Substitutions in a nanobody designed against acyl carrier protein

The target was acyl carrier protein from Bacillota, with this sequence: MVLEKVIELLAEYKECDSSEIKADSTFDELELDSLDTVDLLMSFEDEFNVQLEMSEEIKTVADIVAVIEKQLA

The starting nanobody, numbered sequentially along its chain, was: QVQLVESGGGSVQAGGSLRLSCAASGTTSSIKVMGWFRQAPGKEREGVAALLTSGGYTYYADSVKGRFTVSLDNAKNTVYLQMNSLKPEDTALYYCAALERYFVYRFRESFVAYWGQGTQVTVSA

Predicted structure:
Amino acid sequence: MVLEKVIELLAEYKECDSSEIKADSTFDELELDSLDTVDLLMSFEDEFNVQLEMSEEIKTVADIVAVIEKQLA
Amino acid sequence: QVQLVESGGGSVQAGGSLRLSCAASGTTSSIKVMGWFRQAPGKEREGVAALLTSGGYTYYADSVKGRFTVSLDNAKNTVYLQMNSLKPEDTALYYCAALERYFVYRFRESFVAYWGQGTQVTVSA
Repeated sequence: MVLEKVIELLAEYKECDSSEIKADSTFDELELDSLDTVDLLMSFEDEFNVQLEMSEEIKTVADIVAVIEKQLA
Repeated sequence: QVQLVESGGGSVQAGGSLRLSCAASGTTSSIKVMGWFRQAPGKEREGVAALLTSGGYTYYADSVKGRFTVSLDNAKNTVYLQMNSLKPEDTALYYCAALERYFVYRFRESFVAYWGQGTQVTVSA
């Protein structure tokens, strides 16, 4: 549920098919730089009503999903 | 649906100033970013300046930093572009743009949900 919505937002931002994005996809593999990730985090915050911060520990789609799920718990 | 209406364009000599306005109407609660693009003759349309309607961050193209200021009057749902120290290369058709996502650090025209009709700015040497 959270994973599916995160993938949909990433696909919208990348202008690609959602099937091209997996939970283990890295931001580097998706060719997303630090400015891209700021834009995306703001959109995730809006979508889920959470507060997110940039972290060097966040490298994959699954990492973002885990942070969001922890805040929604 | 959202309508954007620009005003304030015109002709000015180099070094002069103009202030563009863009009033948004309709279902404006969905708008997250408002800003301006421009298209000079023979050039691609480029982002000029944008802001989050919630405040905090403003985007400026390198070519306009220090000369242009984008601002918002939330009560009127109106975004402004104050253009100072105008140069002939600022001559372009200026478009108001509204986005429904918080995509402002990478301000791309493909993210624009609503466009204004454009207002011409002409800067003579």

All structures and binding effects reported here came from computational prediction, and none was measured in a laboratory.

The first variant carried Y105F in the binder's CDR3. Y105 had packed against target L35, V38, D39 and M42, with its backbone hydrogen-bonded to D39. Swapped into the starting design, the substitution improved predicted binding, and the variant became the reference. F105 kept these contacts except for M42, while binder Y57 gained packing on target V38 and M42. Binder F103 shifted from target D39 toward E12, and binder R106 lost target D33 and L35. The tyrosine hydroxyl had made no hydrogen bond to the target, so a plain ring probably suited this largely nonpolar patch better.

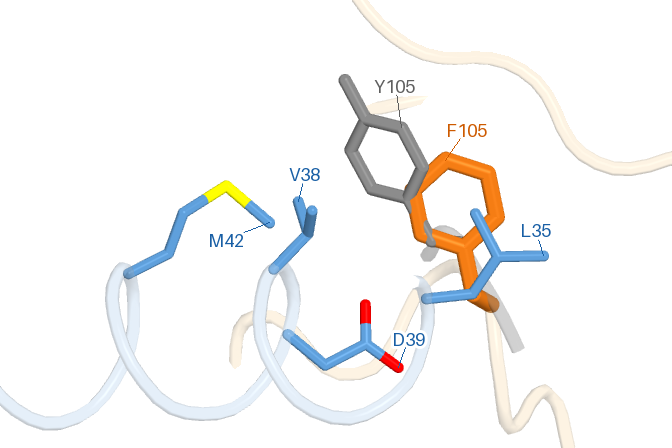
Y105F beside target L35, V38, D39 and M42, with the old side chain in gray, the new one in orange and target residues in blue. Dashes in these pictures mark polar contacts in a single prediction; the text follows the consensus of the predictions, so the two can differ.

L52Y changed a CDR2 leucine that rested against target M42. The variant showed essentially unchanged predicted binding and was not kept. Y52 touched target V38 and M42 and hydrogen-bonded to D39, including its backbone, and binder K32 gained a salt bridge to target D46. Binder Y57, however, lost M42. The larger ring may have gained its contacts partly at its neighbor's expense.

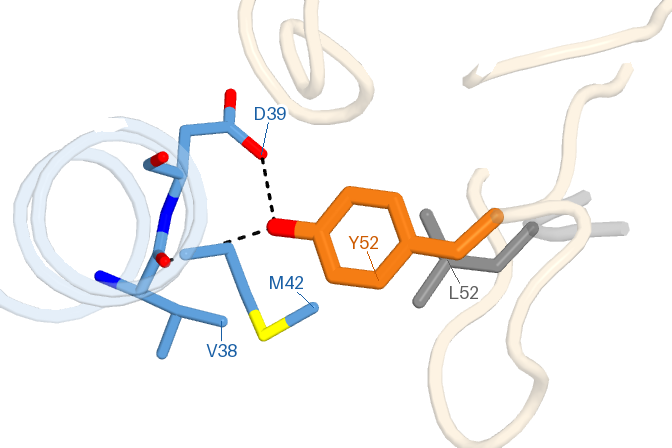
L52Y with target V38, D39 and M42.

V104M replaced a CDR3 valine whose only contact was a backbone hydrogen bond to target D39. With this substitution, the complex was predicted to be far less stable. The hydrogen bond survived, but binder L52 and Y57 lost their packing on the target's V38 and M42 patch. The compact, branched valine may have supported a loop shape that let CDR2 reach the target.

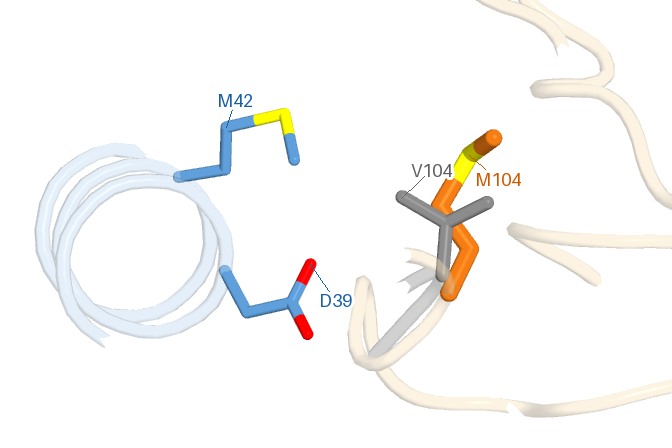
V104M with target D39 and M42.

F103L altered the CDR3 ring that lay against target E12 and Y13. In the reference, the substitution sharply impaired predicted binding. L103 still touched Y13 but no longer E12. A branched aliphatic side chain was probably a poor stand-in for a flat ring along this target helix.

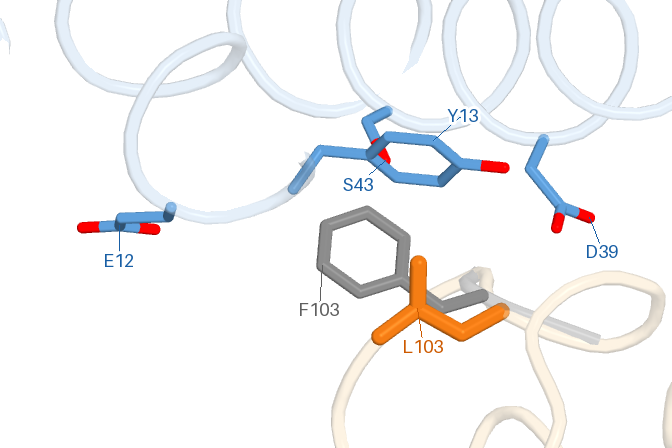
F103L with target E12, Y13, D39 and S43.

F103Y added a hydroxyl to that same ring beside target E12 and Y13. The variant showed about the same predicted binding, and the reference stayed. Y103 preserved the packing and added a hydrogen bond to E12. The ring seemed to be what mattered, and the new bond may only have repaid the cost of taking its polar groups away from water.

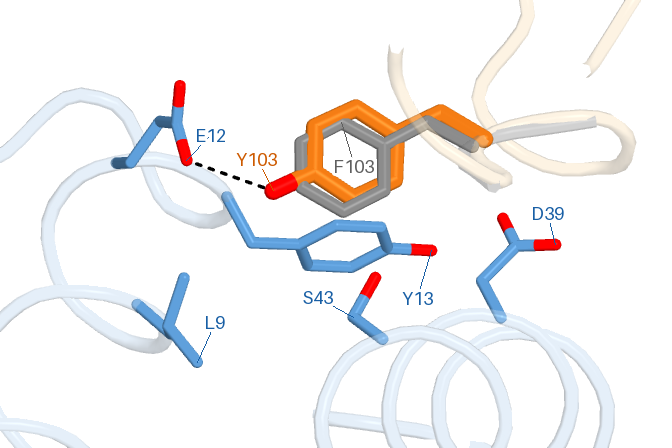
F103Y with target L9, E12, Y13, D39 and S43.

V104P put proline in place of the valine whose backbone bonded to target D39. The resulting complex was predicted to be much less stable. The binder could not be placed reliably on the target. Proline has no backbone NH to donate and restricts the chain's angles, so it may have disturbed both the bond and the loop shape.

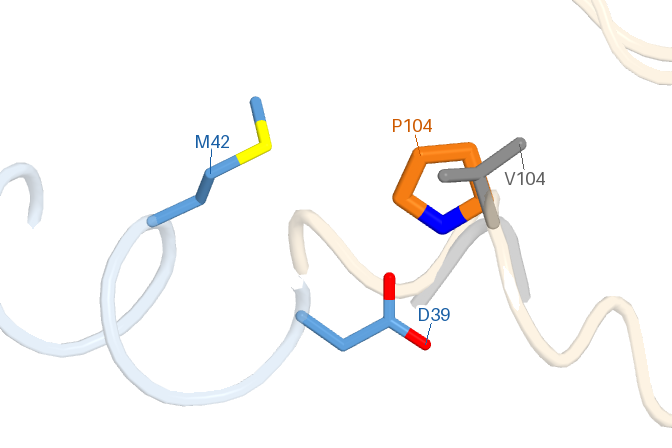
V104P with target D39 and M42.

R106W replaced a CDR3 arginine that formed a salt bridge with target D36, packed on Y13 and bonded through its backbone to D39, while lying near the like-charged K14. Introduced into the reference, it severely weakened predicted binding. No trustworthy bound arrangement emerged. A bulky neutral ring cannot pair with D36 as arginine did, and that loss likely outweighed any relief of repulsion from K14.

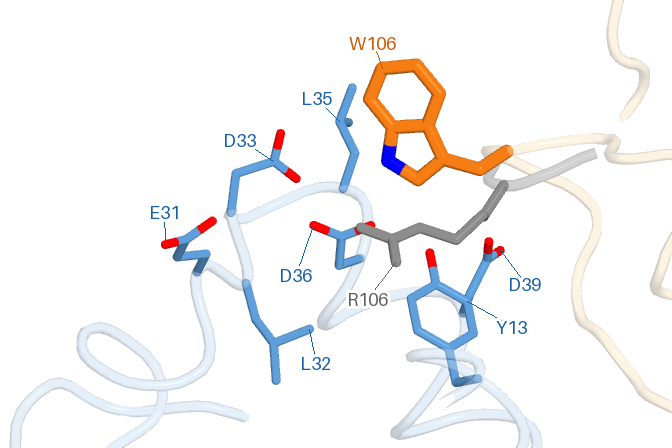
R106W with target Y13, E31, L32, D33, L35, D36 and D39.

Y57N changed the CDR2 tyrosine that covered target V38 and M42. The variant showed poorer predicted binding. N57 only grazed those residues, which suggested that a short polar side chain could not supply the broad surface this nonpolar patch favored.

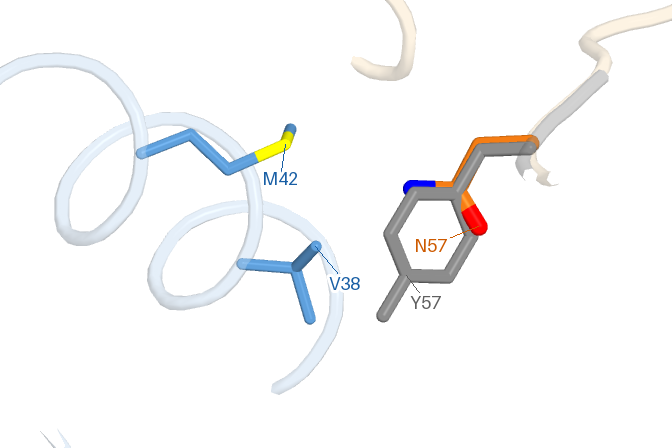
Y57N with target V38 and M42.

F105L exchanged the ring packed on target L35, V38 and D39 for leucine. Once the binder carried it, the complex was computed to be less stable. L105 kept the same partners and the backbone bond to D39. Binder R106 gained contacts with target D33, L35 and D36, but binder F103 lost target E12 and binder F111 lost target E15. Leucine may have filled the site less well and let the loop shift.

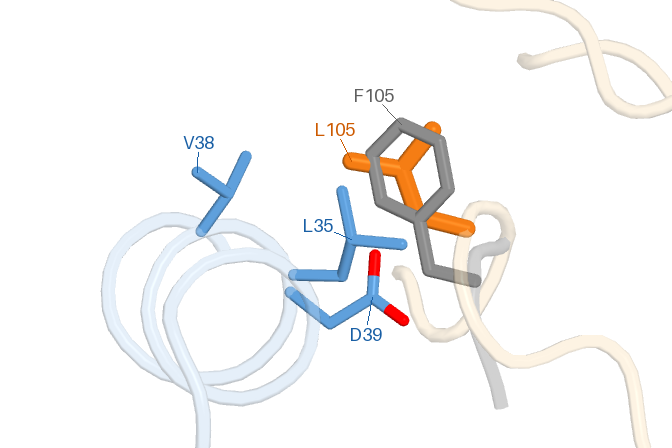
F105L with target L35, V38 and D39.

Y57P again replaced the tyrosine lying over target V38 and M42. Swapped into the reference, it impaired predicted binding. P57 made no lasting contact with the target. As with asparagine, the likely cause was the loss of the ring's reach, and proline may also have strained CDR2.

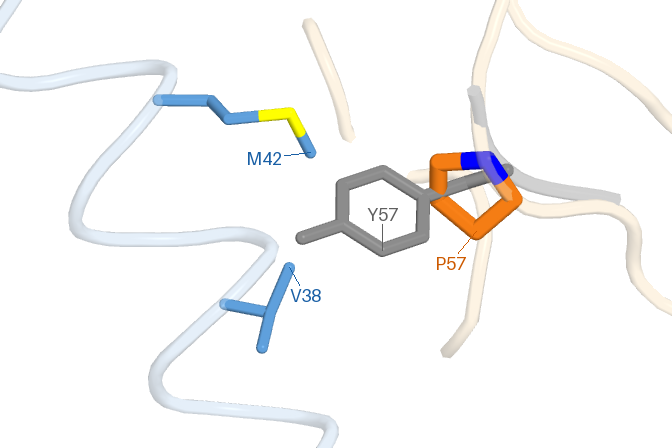
Y57P with target V38 and M42.

F103G removed the side chain that packed on target E12 and Y13. The variant showed weaker predicted binding. G103 merely brushed target D39, and binder R101 traded its salt bridge with target E12 for a bond to that residue's backbone. Binder K32 and Y102 picked up target D46 and S43, respectively. Losing the ring probably caused the decline, although the contacts did not clearly explain why glycine cost less than leucine.

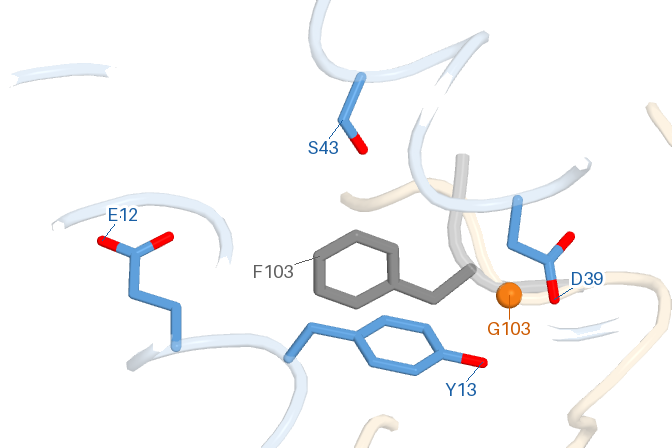
F103G with target E12, Y13, D39 and S43.

F105W enlarged the ring that sat against target L35, V38 and D39. With tryptophan there, the modelled complex was far less stable. W105 retained the local contacts, but binder L52 lost target M42 and binder Y57 lost target V38, despite some gains by binder R106 and R108. The bigger ring may have crowded CDR2 away. Together with the tyrosine and leucine results, this pointed to a site closely matched to phenylalanine.

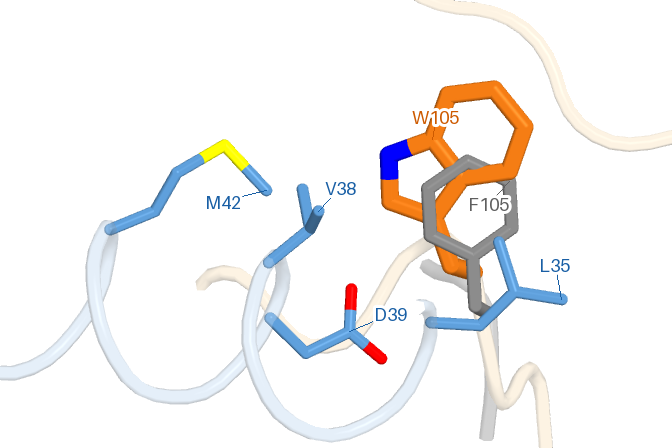
F105W with target L35, V38, D39 and M42.

F111E put an acid in place of the CDR3 phenylalanine that packed on target Y13 and E15. In the reference, it greatly reduced predicted binding. The prediction gave no dependable position for the binder. The substitution removed a ring and probably brought negative charge close to target E12 and E15.

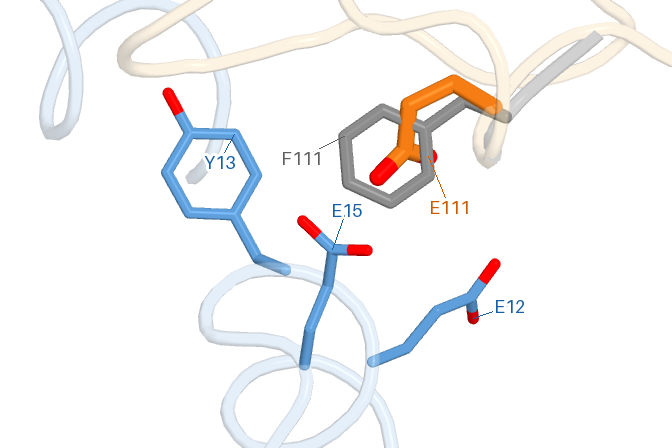
F111E, laid onto the earlier design's pose, with target E12, Y13 and E15.

F111L placed an uncharged, nonpolar side chain at the same contact with target Y13 and E15. The variant showed far poorer predicted binding. L111 lost Y13 and only skimmed target E12 and E15, although binder R108 gained a bond to the Y13 backbone. Nonpolar character alone was apparently insufficient without the ring's size and flat face.

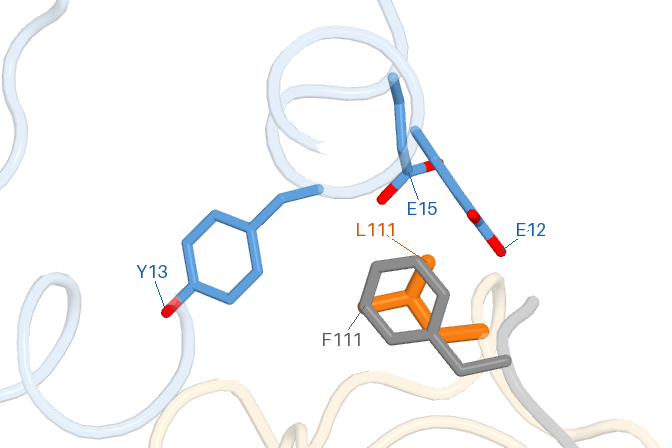
F111L with target E12, Y13 and E15.

F111D replaced that ring on target Y13 and E15 with aspartate. The complex was then predicted to be much less stable. How the binder would sit was left uncertain. Loss of aromatic packing was common to all the substitutions at this position, and here charge repulsion may have added to it.

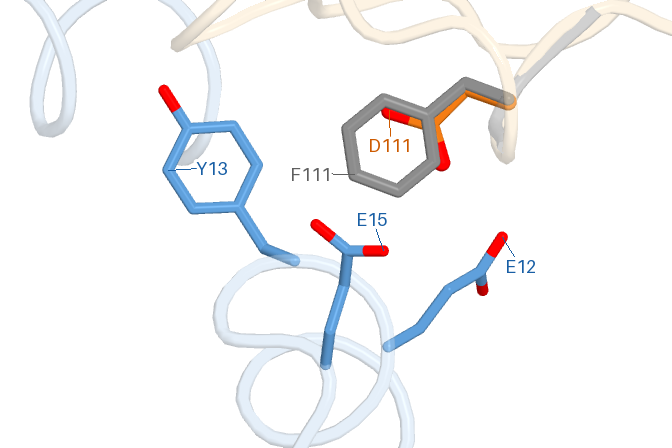
F111D, laid onto the earlier design's pose, with target E12, Y13 and E15.

R101Y changed a CDR3 arginine that packed on target E12 and formed a salt bridge with it. Swapped into the reference, it strengthened predicted binding, and this variant, which also carried Y105F, became the new reference. Y101 hardly reached E12, and binder F103 lost its packing there, while binder Y102 gained a hydrogen bond to target D46. The salt bridge was evidently dispensable. The loop may have settled more favorably toward D46, but the contacts explained the gain only in part.

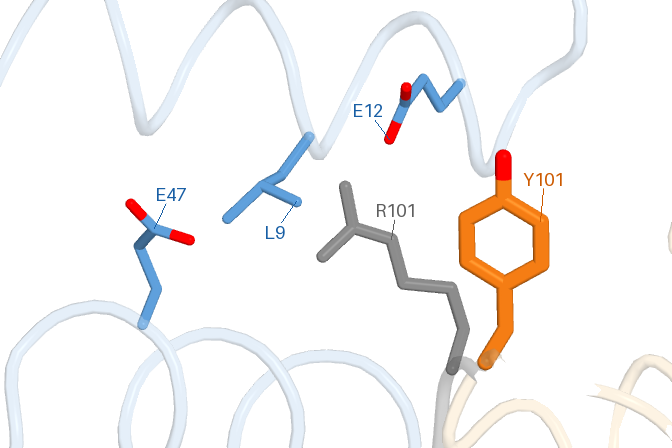
R101Y with target L9, E12 and E47.

V104M was then tried in the new reference, where the valine's backbone still bonded to target D39. The variant showed much poorer predicted binding. This time no credible bound structure was obtained. The repeated loss supported the idea that valine helped shape the loop.

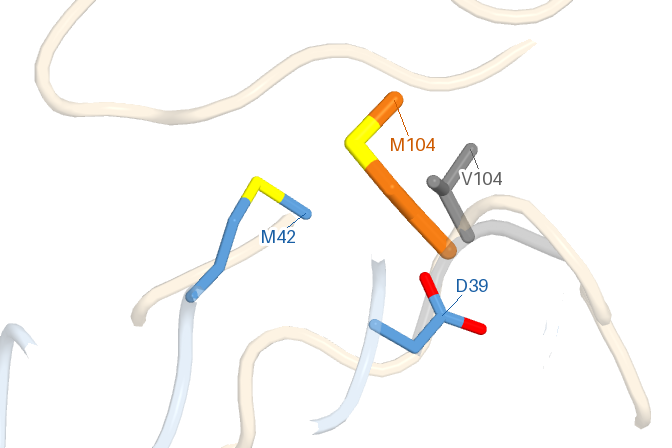
V104M with target D39 and M42.

L52Y was also repeated in the new reference, again replacing the leucine against target M42. With it, the complex was predicted to be less stable, and it was not kept. Y52 packed on target V38 and M42 and hydrogen-bonded to D39, but binder Y57 again lost M42, and binder F111 now lost target Y13. That extra loss may explain why a previously neutral substitution became costly.

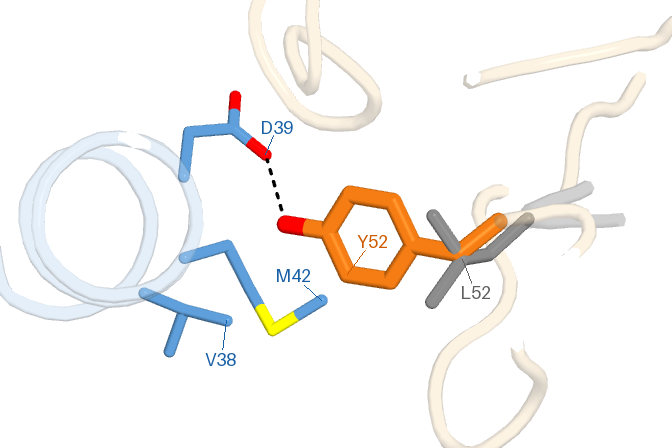
L52Y with target V38, D39 and M42.

The best design carried Y105F and R101Y. Its predicted binding was far better than that of the starting nanobody, though its modelled interface was only moderately certain. Its sequence was: QVQLVESGGGSVQAGGSLRLSCAASGTTSSIKVMGWFRQAPGKEREGVAALLTSGGYTYYADSVKGRFTVSLDNAKNTVYLQMNSLKPEDTALYYCAALEYYFVFRFRESFVAYWGQGTQVTVSA

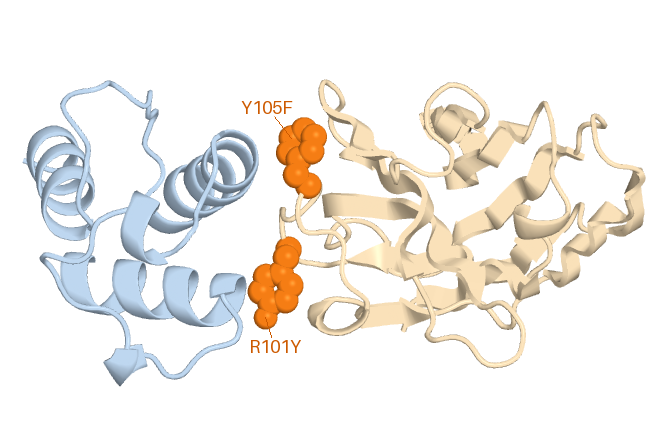
The whole final complex, with the target in pale blue, the binder in pale orange and the side chains that differ from the start as orange spheres.

Overall, the predictions favored a CDR3 that anchored its backbone to target D39 through binder positions 104 to 106, with valine at 104, phenylalanine at 105 against target L35 and V38, and arginine at 106 paired with target D36. They favored aromatic rings at binder 103 and 111 against target Y13, with phenylalanine or tyrosine tolerated at 103. The target's V38 and M42 patch was best served by binder L52 and Y57 together, and tyrosine was preferred to arginine at binder 101. Binder Y102 against target M42 and D46, and binder R108 and S110 against target E15, completed the modelled interface but were never varied.

The predictions disfavored replacing the rings at binder 57, 103, 105 or 111 with smaller side chains, placing acids at 111, using methionine or proline at 104, and putting tryptophan at 105 or 106. Extra hydrogen bonds and salt bridges did not reliably improve predicted binding, particularly when they came with a loss of the binder's packing on target Y13, V38 or M42.